# A minibinder for a Nostoc response regulatory domain

The surface our binder covers is made mostly of two helical stretches, with a little help from a loop. It mixes hydrophobic side chains with polar and charged ones, and belongs to a response regulatory domain-containing protein from an unclassified Nostoc. The binder has 74 residues. Every structure and binding outcome here comes from computation, and none from experiment.

Target sequence: MSDDQEMPNGNGELLLVVDDEAAIREITTTSLESYNYQIISASDGIEAIALYAQNQDKIKVVIIDMMMPKMDGATTIHTLQKMNPKLPIIAVSGLTTSKQVFIDKTSQHTTFLSKPYTVQELLKTLQLVLRQK

Starting binder sequence: SKDKEENLKKILKVVIILAEVFLPDDGELIKKVEEVLESDDPEDMEEIIEEVPKNSGNEDLKEAVEKIMKLFSQ

Predicted starting complex, target first:
Amino acid sequence: MSDDQEMPNGNGELLLVVDDEAAIREITTTSLESYNYQIISASDGIEAIALYAQNQDKIKVVIIDMMMPKMDGATTIHTLQKMNPKLPIIAVSGLTTSKQVFIDKTSQHTTFLSKPYTVQELLKTLQLVLRQK
Amino acid sequence: SKDKEENLKKILKVVIILAEVFLPDDGELIKKVEEVLESDDPEDMEEIIEEVPKNSGNEDLKEAVEKIMKLFSQ
């Protein structure tokens, strides 16, 4: 099966990308910007919370890695969802066990994306989440 | 200014939520921060933002509030 189908562009939606690995943040940002998304990025959960608080009405989706040092992804998602219970979140995880721990702390507006994933898989997940109202 | 007051309110709302996450059993602190938010006094807001991390005894909360303040000051 080919992954060479063109993906449709976004509509300039602002996304918050959270990952402690700078290379991942850069690749994700560059890929999503090429599809007409606007990106702000955070290297940890506290930075993500601060950026969300400053841009709450503008940020449409948060894409967040579950395995971060200090303040992990589950705690960060919990905090963000206390700020906005309807905030769509894409949680990126490489472990099934992380999903089970995560379910105990998150709301129904969280969608999981397993590592490794392609840009096409991220874009499809993003489009699905943006269509939910 | 109105922009400064709005930022202080945003910071206090974040601090309340962080306190609930890091100090779920400290209802007195959370109520104190909520009262300052309702008072709408910028000097009281600035004071409590500085006092919460010092008085909490929780280093994770202290680091979080300090980082929040730094990011809002940019």

At the start, binder helix 1 sets Ile17 against target Thr79, Lys82 and Met83, and Phe22 against target Met71, while its Glu20 forms a salt bridge with target Lys82. On binder helix 4, Ala64, Lys67, Ile68, Leu71 and Phe72 follow the target helix from Ile46 to Gln54, and Lys67 also pairs with target Asp44.

All mutations are in the binder. Each mutant is built from, and compared with, the working design, meaning the best one so far.

## 1. Mutant K10E/F22T/F72Y

With K10E/F22T/F72Y, predicted binding to the target moves downward. Binder Phe22 lies against target Met71, which the smaller threonine only grazes. Binder Tyr72 keeps the phenylalanine's contact with target Gln54 but not with Ala53, and position 10 is marginal with either charge. Lost nonpolar contact is a plausible cause, although binder Val14 now reaches target Ala53.

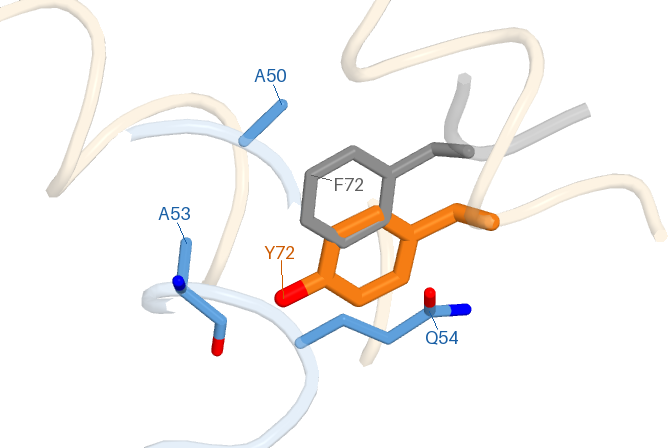
F72Y beside target Ala50, Ala53 and Gln54, with the old side chain in gray, the new one in orange and target residues in blue. These views use one predicted model apiece and draw its polar contacts as dashes; the text goes by what most predictions agree on, which may be fewer bonds.

## 2. Mutant I17F/F22L/L71R

The I17F/F22L/L71R mutant shows reduced binding in the prediction. Binder Arg71 gains a salt bridge to target Glu47, but Phe17 loses target Thr79, and Leu22 only brushes target Met71 and Thr75. Neither the new charge pair nor fresh contacts from binder Leu18 and Val21 appear to compensate.

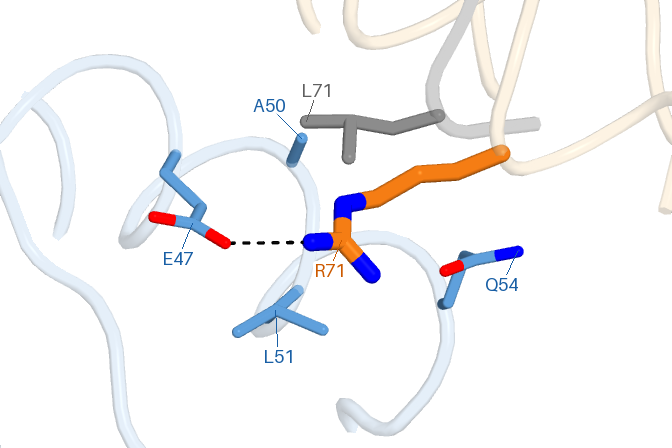
L71R with target Glu47, Ala50, Leu51 and Gln54.

## 3. Mutant L71Y/F72Y

Set against the working design, L71Y/F72Y is predicted to be worse. Binder Tyr71 adds a hydrogen bond to target Glu47 and contact with Leu51, while binder Tyr72 hydrogen-bonds to the backbone of target Ala53. These gains do not explain the result, but remember that a hydroxyl gives up bonds to water when it enters an interface.

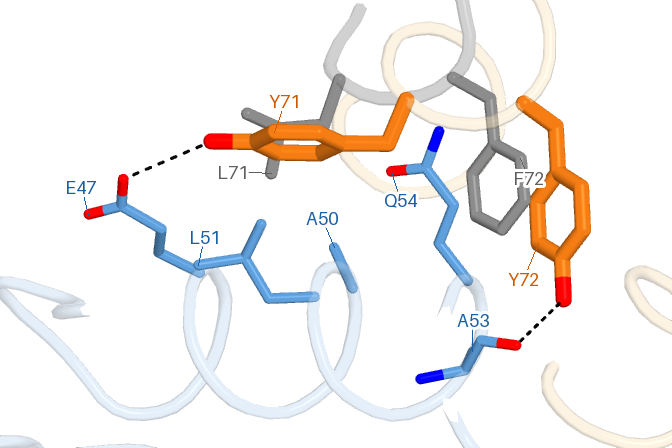
L71Y/F72Y with target Glu47, Ala50, Leu51, Ala53 and Gln54.

## 4. Mutant I17Q/F72H

Next comes I17Q/F72H, whose computed binding is far weaker than the working design's. No reliable bound arrangement emerges, so we can reason only from the old contacts. Binder Ile17 meets target Met83 and its neighbors, and Phe72 covers target Ala53. Making both more polar probably weakens the hydrophobic contact of both helices at once.

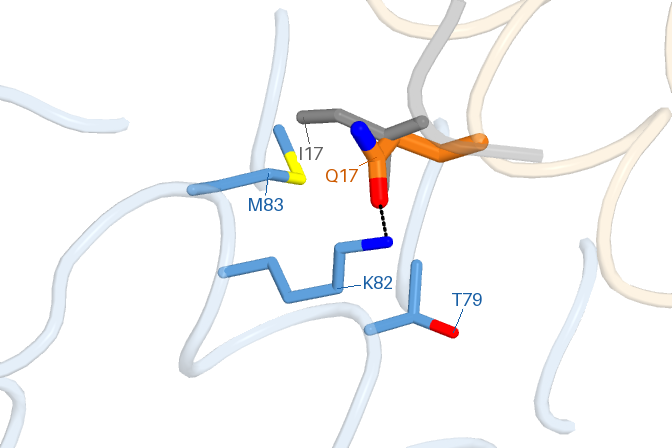
I17Q near target Thr79, Lys82 and Met83.

## 5. Mutant K10L/I17M/A64L/L71F

K10L/I17M/A64L/L71F is expected to leave the binder much less able to bind. Its placement on the target is uncertain. Every new side chain is hydrophobic, so that property alone is not enough. Shape may matter where binder position 64 meets target Ile46 or position 71 meets target Ala50, but we cannot single out a cause.

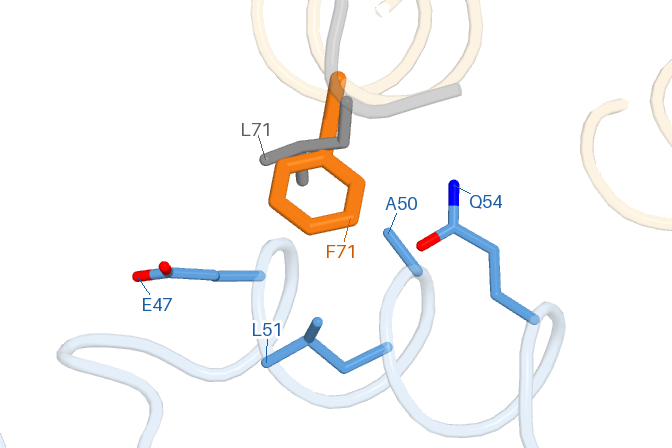
L71F near target Glu47, Ala50, Leu51 and Gln54.

## 6. Mutant I17K/L18T/K67R

For I17K/L18T/K67R, predicted binding falls steeply. There is no trustworthy complex to inspect. Binder Lys17 would bring a positive charge beside target Lys82, and Thr18 shortens a leucine that skims target Ile49 and Thr79. Arg67 preserves the charge that pairs with target Asp44, so the helix 1 mutations are the likelier suspects.

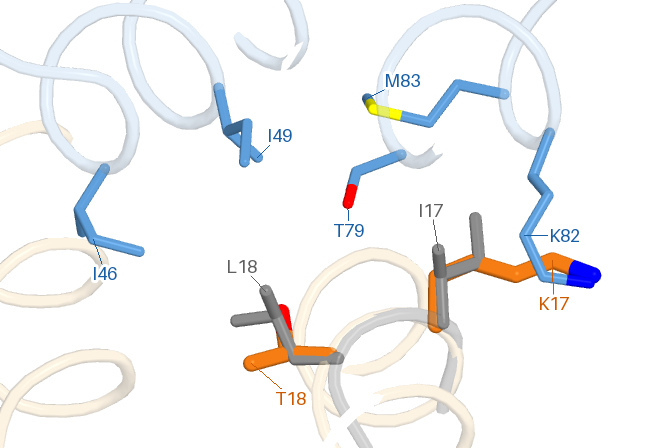
I17K/L18T, laid onto the earlier design's pose, with target Ile46, Ile49, Thr79, Lys82 and Met83.

## 7. Mutant E20A/A64E/L71R/F72S

The E20A/A64E/L71R/F72S mutant shows greatly reduced binding in the model. It cannot be positioned with confidence. Binder Ala20 cannot form the salt bridge to target Lys82, Glu64 puts a charge where alanine meets target Ile46, and Ser72 removes the ring over target Ala53. Arg71 also replaces a nonpolar residue, and any of these could contribute.

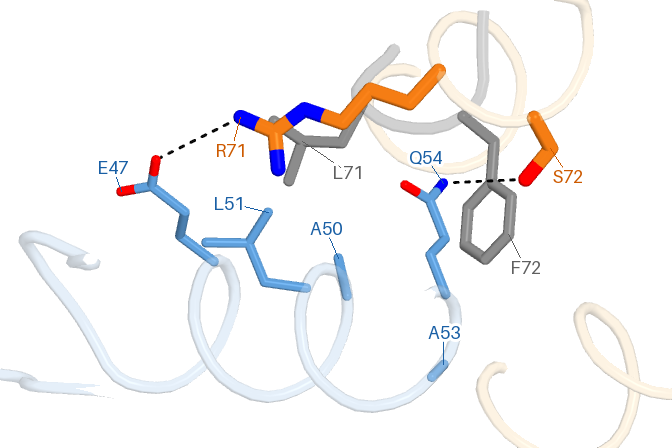
L71R/F72S with target Glu47, Ala50, Leu51, Ala53 and Gln54.

## 8. Mutant A64I/L71V

Compared with the working design, A64I/L71V is predicted to be better. Binder Ile64 offers target Ile46 more nonpolar surface than alanine does. Binder Val71 trades target Glu47 for Leu51, keeping Ala50 and the backbone hydrogen bond to Gln54.

Elsewhere, binder Leu18 gains target Met71 and Phe22 gains target Ile46, while Ile17 loses target Thr79 and Lys82 and Ile68 loosens from target Ala50. A better fit around the target's hydrophobic residues is a reasonable inference. Both mutations enter the working design.

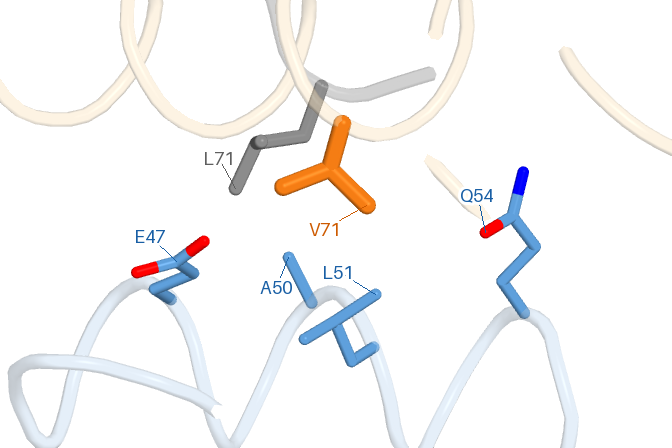
L71V with target Glu47, Ala50, Leu51 and Gln54.

## 9. Mutant V21Q/K67W

Turning to V21Q/K67W, we find modelled binding far weaker than that of the working design. The geometry of the complex is unresolved. Tryptophan at binder position 67 removes a repulsion from target Lys70, but also the salt bridge to Asp44, and adds considerable bulk. Binder Gln21 is longer and more polar than the valine that skims target Met71, Thr75 and Thr79, and may fit poorly.

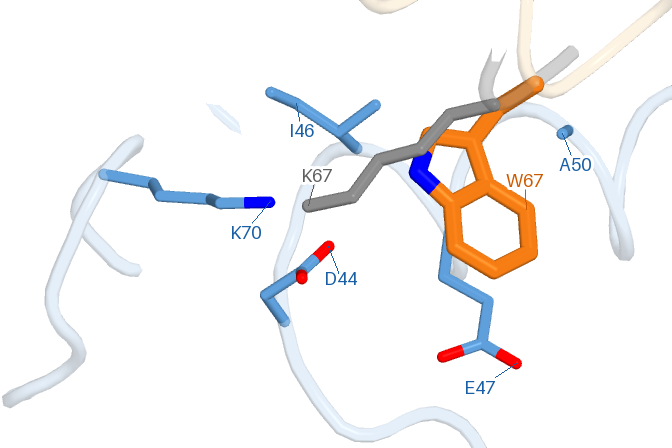
K67W near target Asp44, Ile46, Glu47, Ala50 and Lys70.

## 10. Mutant E20Y/E63D/I64L/F72H

E20Y/E63D/I64L/F72H is expected to make the binder far less able to bind. No dependable pose results. Binder Tyr20 gives up the charge pair with target Lys82, and the shorter Asp63 may not reach target Lys70 as glutamate does. Leu64 and His72 alter the contacts with target Ile46 and Gln54, respectively, so the loss has several possible sources.

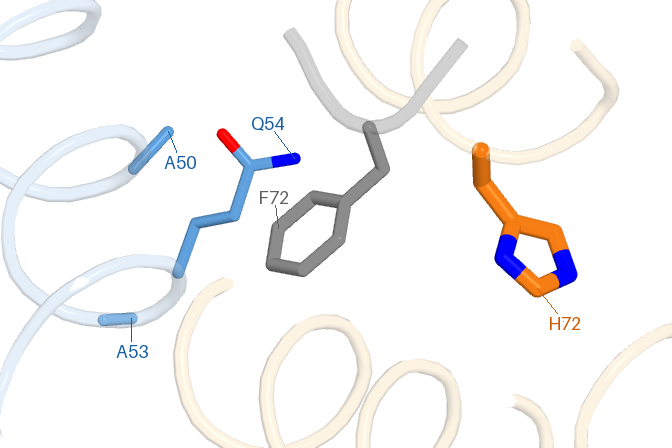
F72H, laid onto the earlier design's pose, with target Ala50, Ala53 and Gln54.

## 11. Mutant L18A/I68A

With L18A/I68A, the predicted direction is sharply downward. The model finds no convincing way to seat the binder. In the working design, Leu18 rests against target Ile49 and Met71, while Ile68 has only a glancing contact with target Ala50. Cutting both to a methyl group may leave gaps at the interface or destabilize the binder's own fold.

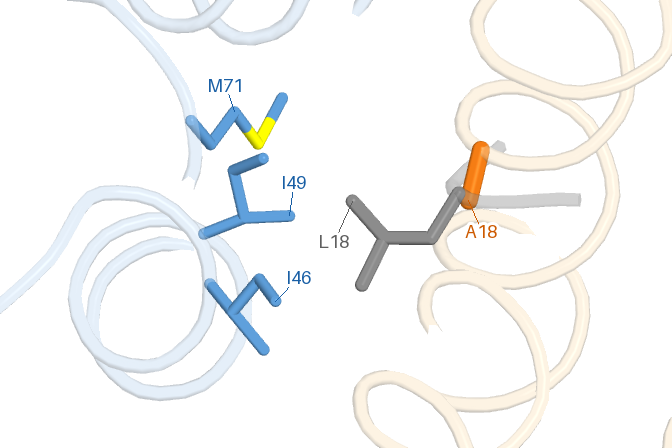
L18A near target Ile46, Ile49 and Met71.

## 12. Mutant I68T/V71T

The I68T/V71T mutant shows improved binding in the prediction. Binder Thr68 sits against target Ala50 more fully than isoleucine does. Thr71 leaves target Ala50 and Leu51 and leans on Gln54, preserving its backbone hydrogen bond.

The whole pose shifts. Binder Ile17 and Glu20 settle against target Lys82, and Val21 against target His78. Binder Leu18 loses target Met71, Phe22 loses target Ile46, and Glu63 loses its salt bridge to target Lys70. The benefit may lie in this reseating, and both threonines are carried forward.

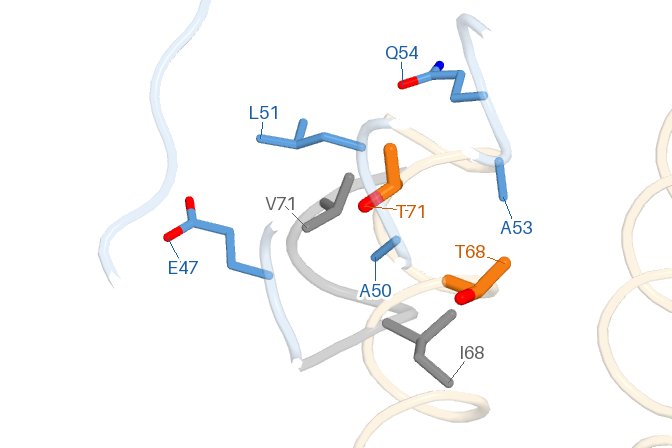
I68T/V71T with target Glu47, Ala50, Leu51, Ala53 and Gln54.

## 13. Mutant F22M/E63T

Relative to the working design, F22M/E63T is predicted to be much worse. Binder Phe22 spans target Met71 and Thr75, whereas methionine finds no lasting contact. Binder Thr63 still meets target Ile46, and Glu20 no longer rests against target Lys82. The missing ring is the likeliest explanation, since a flexible chain reproduces its broad, rigid face poorly.

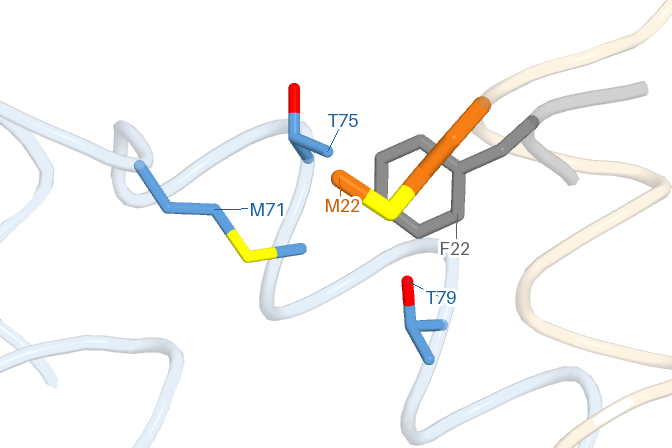
F22M near target Met71, Thr75 and Thr79.

## 14. Mutant I17V/E66Q/S73F

Now consider I17V/E66Q/S73F, whose computed binding is stronger than the working design's. Binder Val17 keeps isoleucine's contacts with target Lys82 and Met83, and positions 66 and 73 have no consistent target contact before or after. Binder Asp60 gains target Met71, while Glu20 eases away from target Lys82. These small differences do not clearly explain the gain. All three mutations stay.

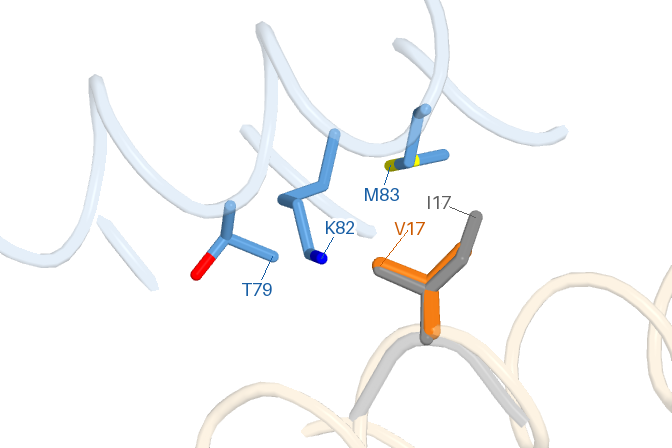
I17V with target Thr79, Lys82 and Met83.

## 15. Mutant I64H/F72Y

I64H/F72Y is expected to leave the binder far less able to bind. Its bound position is indeterminate. Binder Ile64 by now nestles among target Ile46, Ile49 and Met71, a nonpolar setting that probably suits histidine badly. Tyr72 adds a hydroxyl near target Ala53 and Gln54 and may share the responsibility.

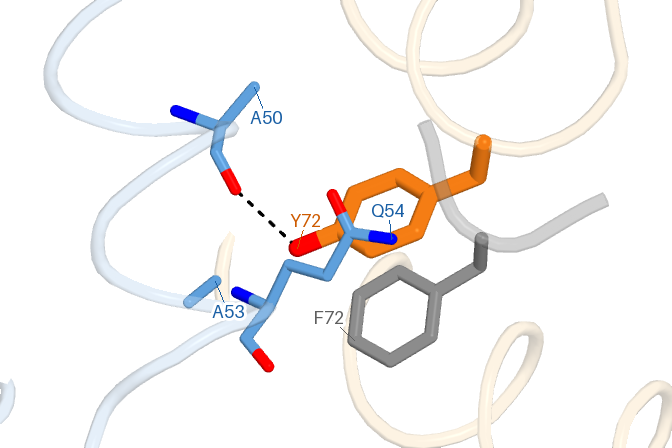
F72Y near target Ala50, Ala53 and Gln54.

## 16. Mutant F22L/D60S/K67Y/T71S

For F22L/D60S/K67Y/T71S, predicted binding drops a long way. Binder Leu22 and Ser60 both lose target Met71, and Ser71 retains only its backbone hydrogen bond to target Gln54. Tyr67 touches target Glu47 and Ala50, as lysine does. Binder Val17 and Glu20 gain some contact, but uncovering target Met71 plausibly costs more.

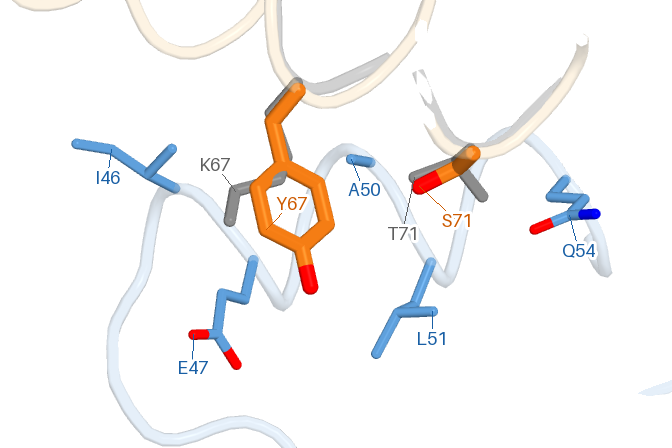
K67Y/T71S with target Ile46, Glu47, Ala50, Leu51 and Gln54.

## 17. Mutant K4Y/D41T/D60N/T71V

The K4Y/D41T/D60N/T71V mutant shows improved binding in the model. Binder Val71 regains target Ala50 and Leu51 while keeping Gln54, presumably because a methyl suits these nonpolar neighbors better than threonine's hydroxyl. Binder Asn60 holds target Met71 without aspartate's charge, and positions 4 and 41 make no regular contact with the target. The four mutations are kept, with their shares of the gain unknown.

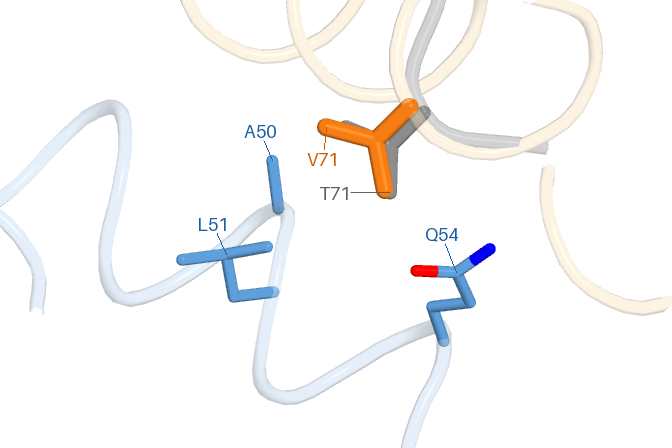
T71V with target Ala50, Leu51 and Gln54.

## 18. Mutant V21N/E63Y/F72V

Against the working design, V21N/E63Y/F72V is predicted to be far worse. Binder Asn21 hydrogen-bonds to target Thr79 but loses valine's contact with His78. Binder Tyr63 hydrogen-bonds to target Asp44, while Val72 loses target Ala53 and scarcely reaches Gln54.

The pose moves, separating binder Val17 from target Lys82, Asn60 from target Met71 and Ile64 from target Ile49. The new hydrogen bonds, and new contacts from binder Leu18, apparently cannot replace the earlier fit.

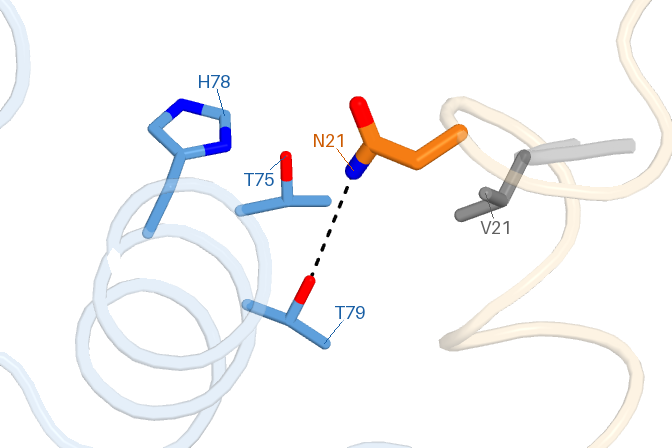
V21N with target Thr75, His78 and Thr79, the old binder laid onto the new pose.

## 19. Mutant V14T/K31Q

For V14T/K31Q, computed binding is about on par with that of the working design. Binder Thr14 meets target Ala53 more firmly than the similarly sized valine, and position 31, on helix 2, has no stable target contact either way. Both sites seem to tolerate these mutations, and the working design is unchanged.

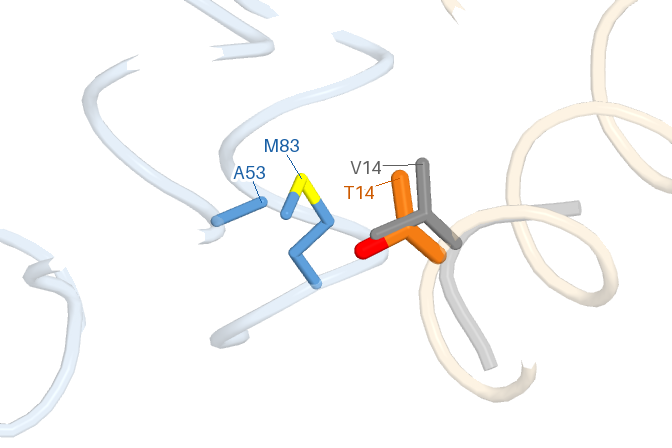
V14T with target Ala53 and Met83.

## What this target wants from a binder

The best design overall is mutant 17, which differs from the start by K4Y/I17V/D41T/D60N/A64I/E66Q/I68T/L71V/S73F. It is predicted to bind far better than the starting design, with a confidently modelled interface.

Final binder sequence: SKDYEENLKKILKVVIVLAEVFLPDDGELIKKVEEVLESDTPEDMEEIIEEVPKNSGNENLKEIVQKTMKVFFQ

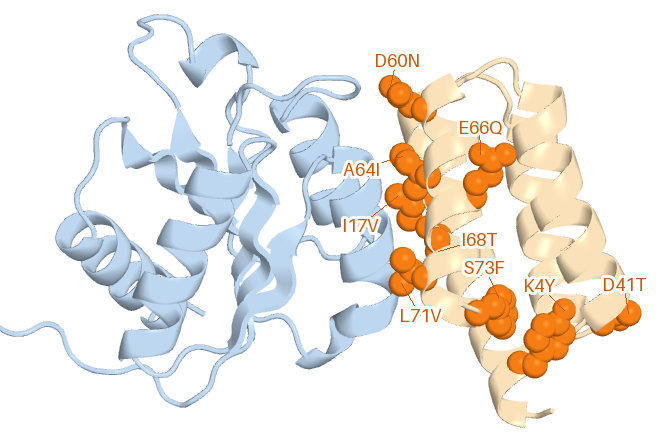
The whole final complex, with the target in pale blue, the binder in pale orange and side chains that differ from the start as orange spheres.

Because the mutations come in groups, preferences at single positions remain inferences. On binder helix 1, the predictions favor compact aliphatic residues: Val17 against target Lys82 and Met83, and Val21 against target His78 and Thr79. They also favor keeping Leu18, the salt bridge from Glu20 to target Lys82, and the ring of Phe22 over target Met71 and Thr75.

On binder helix 4, they favor hydrophobic Ile64 among target Ile46, Ile49 and Met71, with Asn60 and Glu63 alongside. Lys67 and the small Thr68 meet target Ala50. Position 71 suits a small β-branched residue, with valine reaching target Ala50, Leu51 and Gln54 while the backbone hydrogen-bonds to Gln54. Phe72 covers target Ala53 and Gln54.

The predictions argue against replacing either binder phenylalanine, at 22 or 72, against polar or charged residues at 17, 21 and 64, and against long or aromatic side chains at 71. Above all, they favor close-fitting, largely nonpolar contact on both helices over extra hydrogen bonds or salt bridges gained at its expense.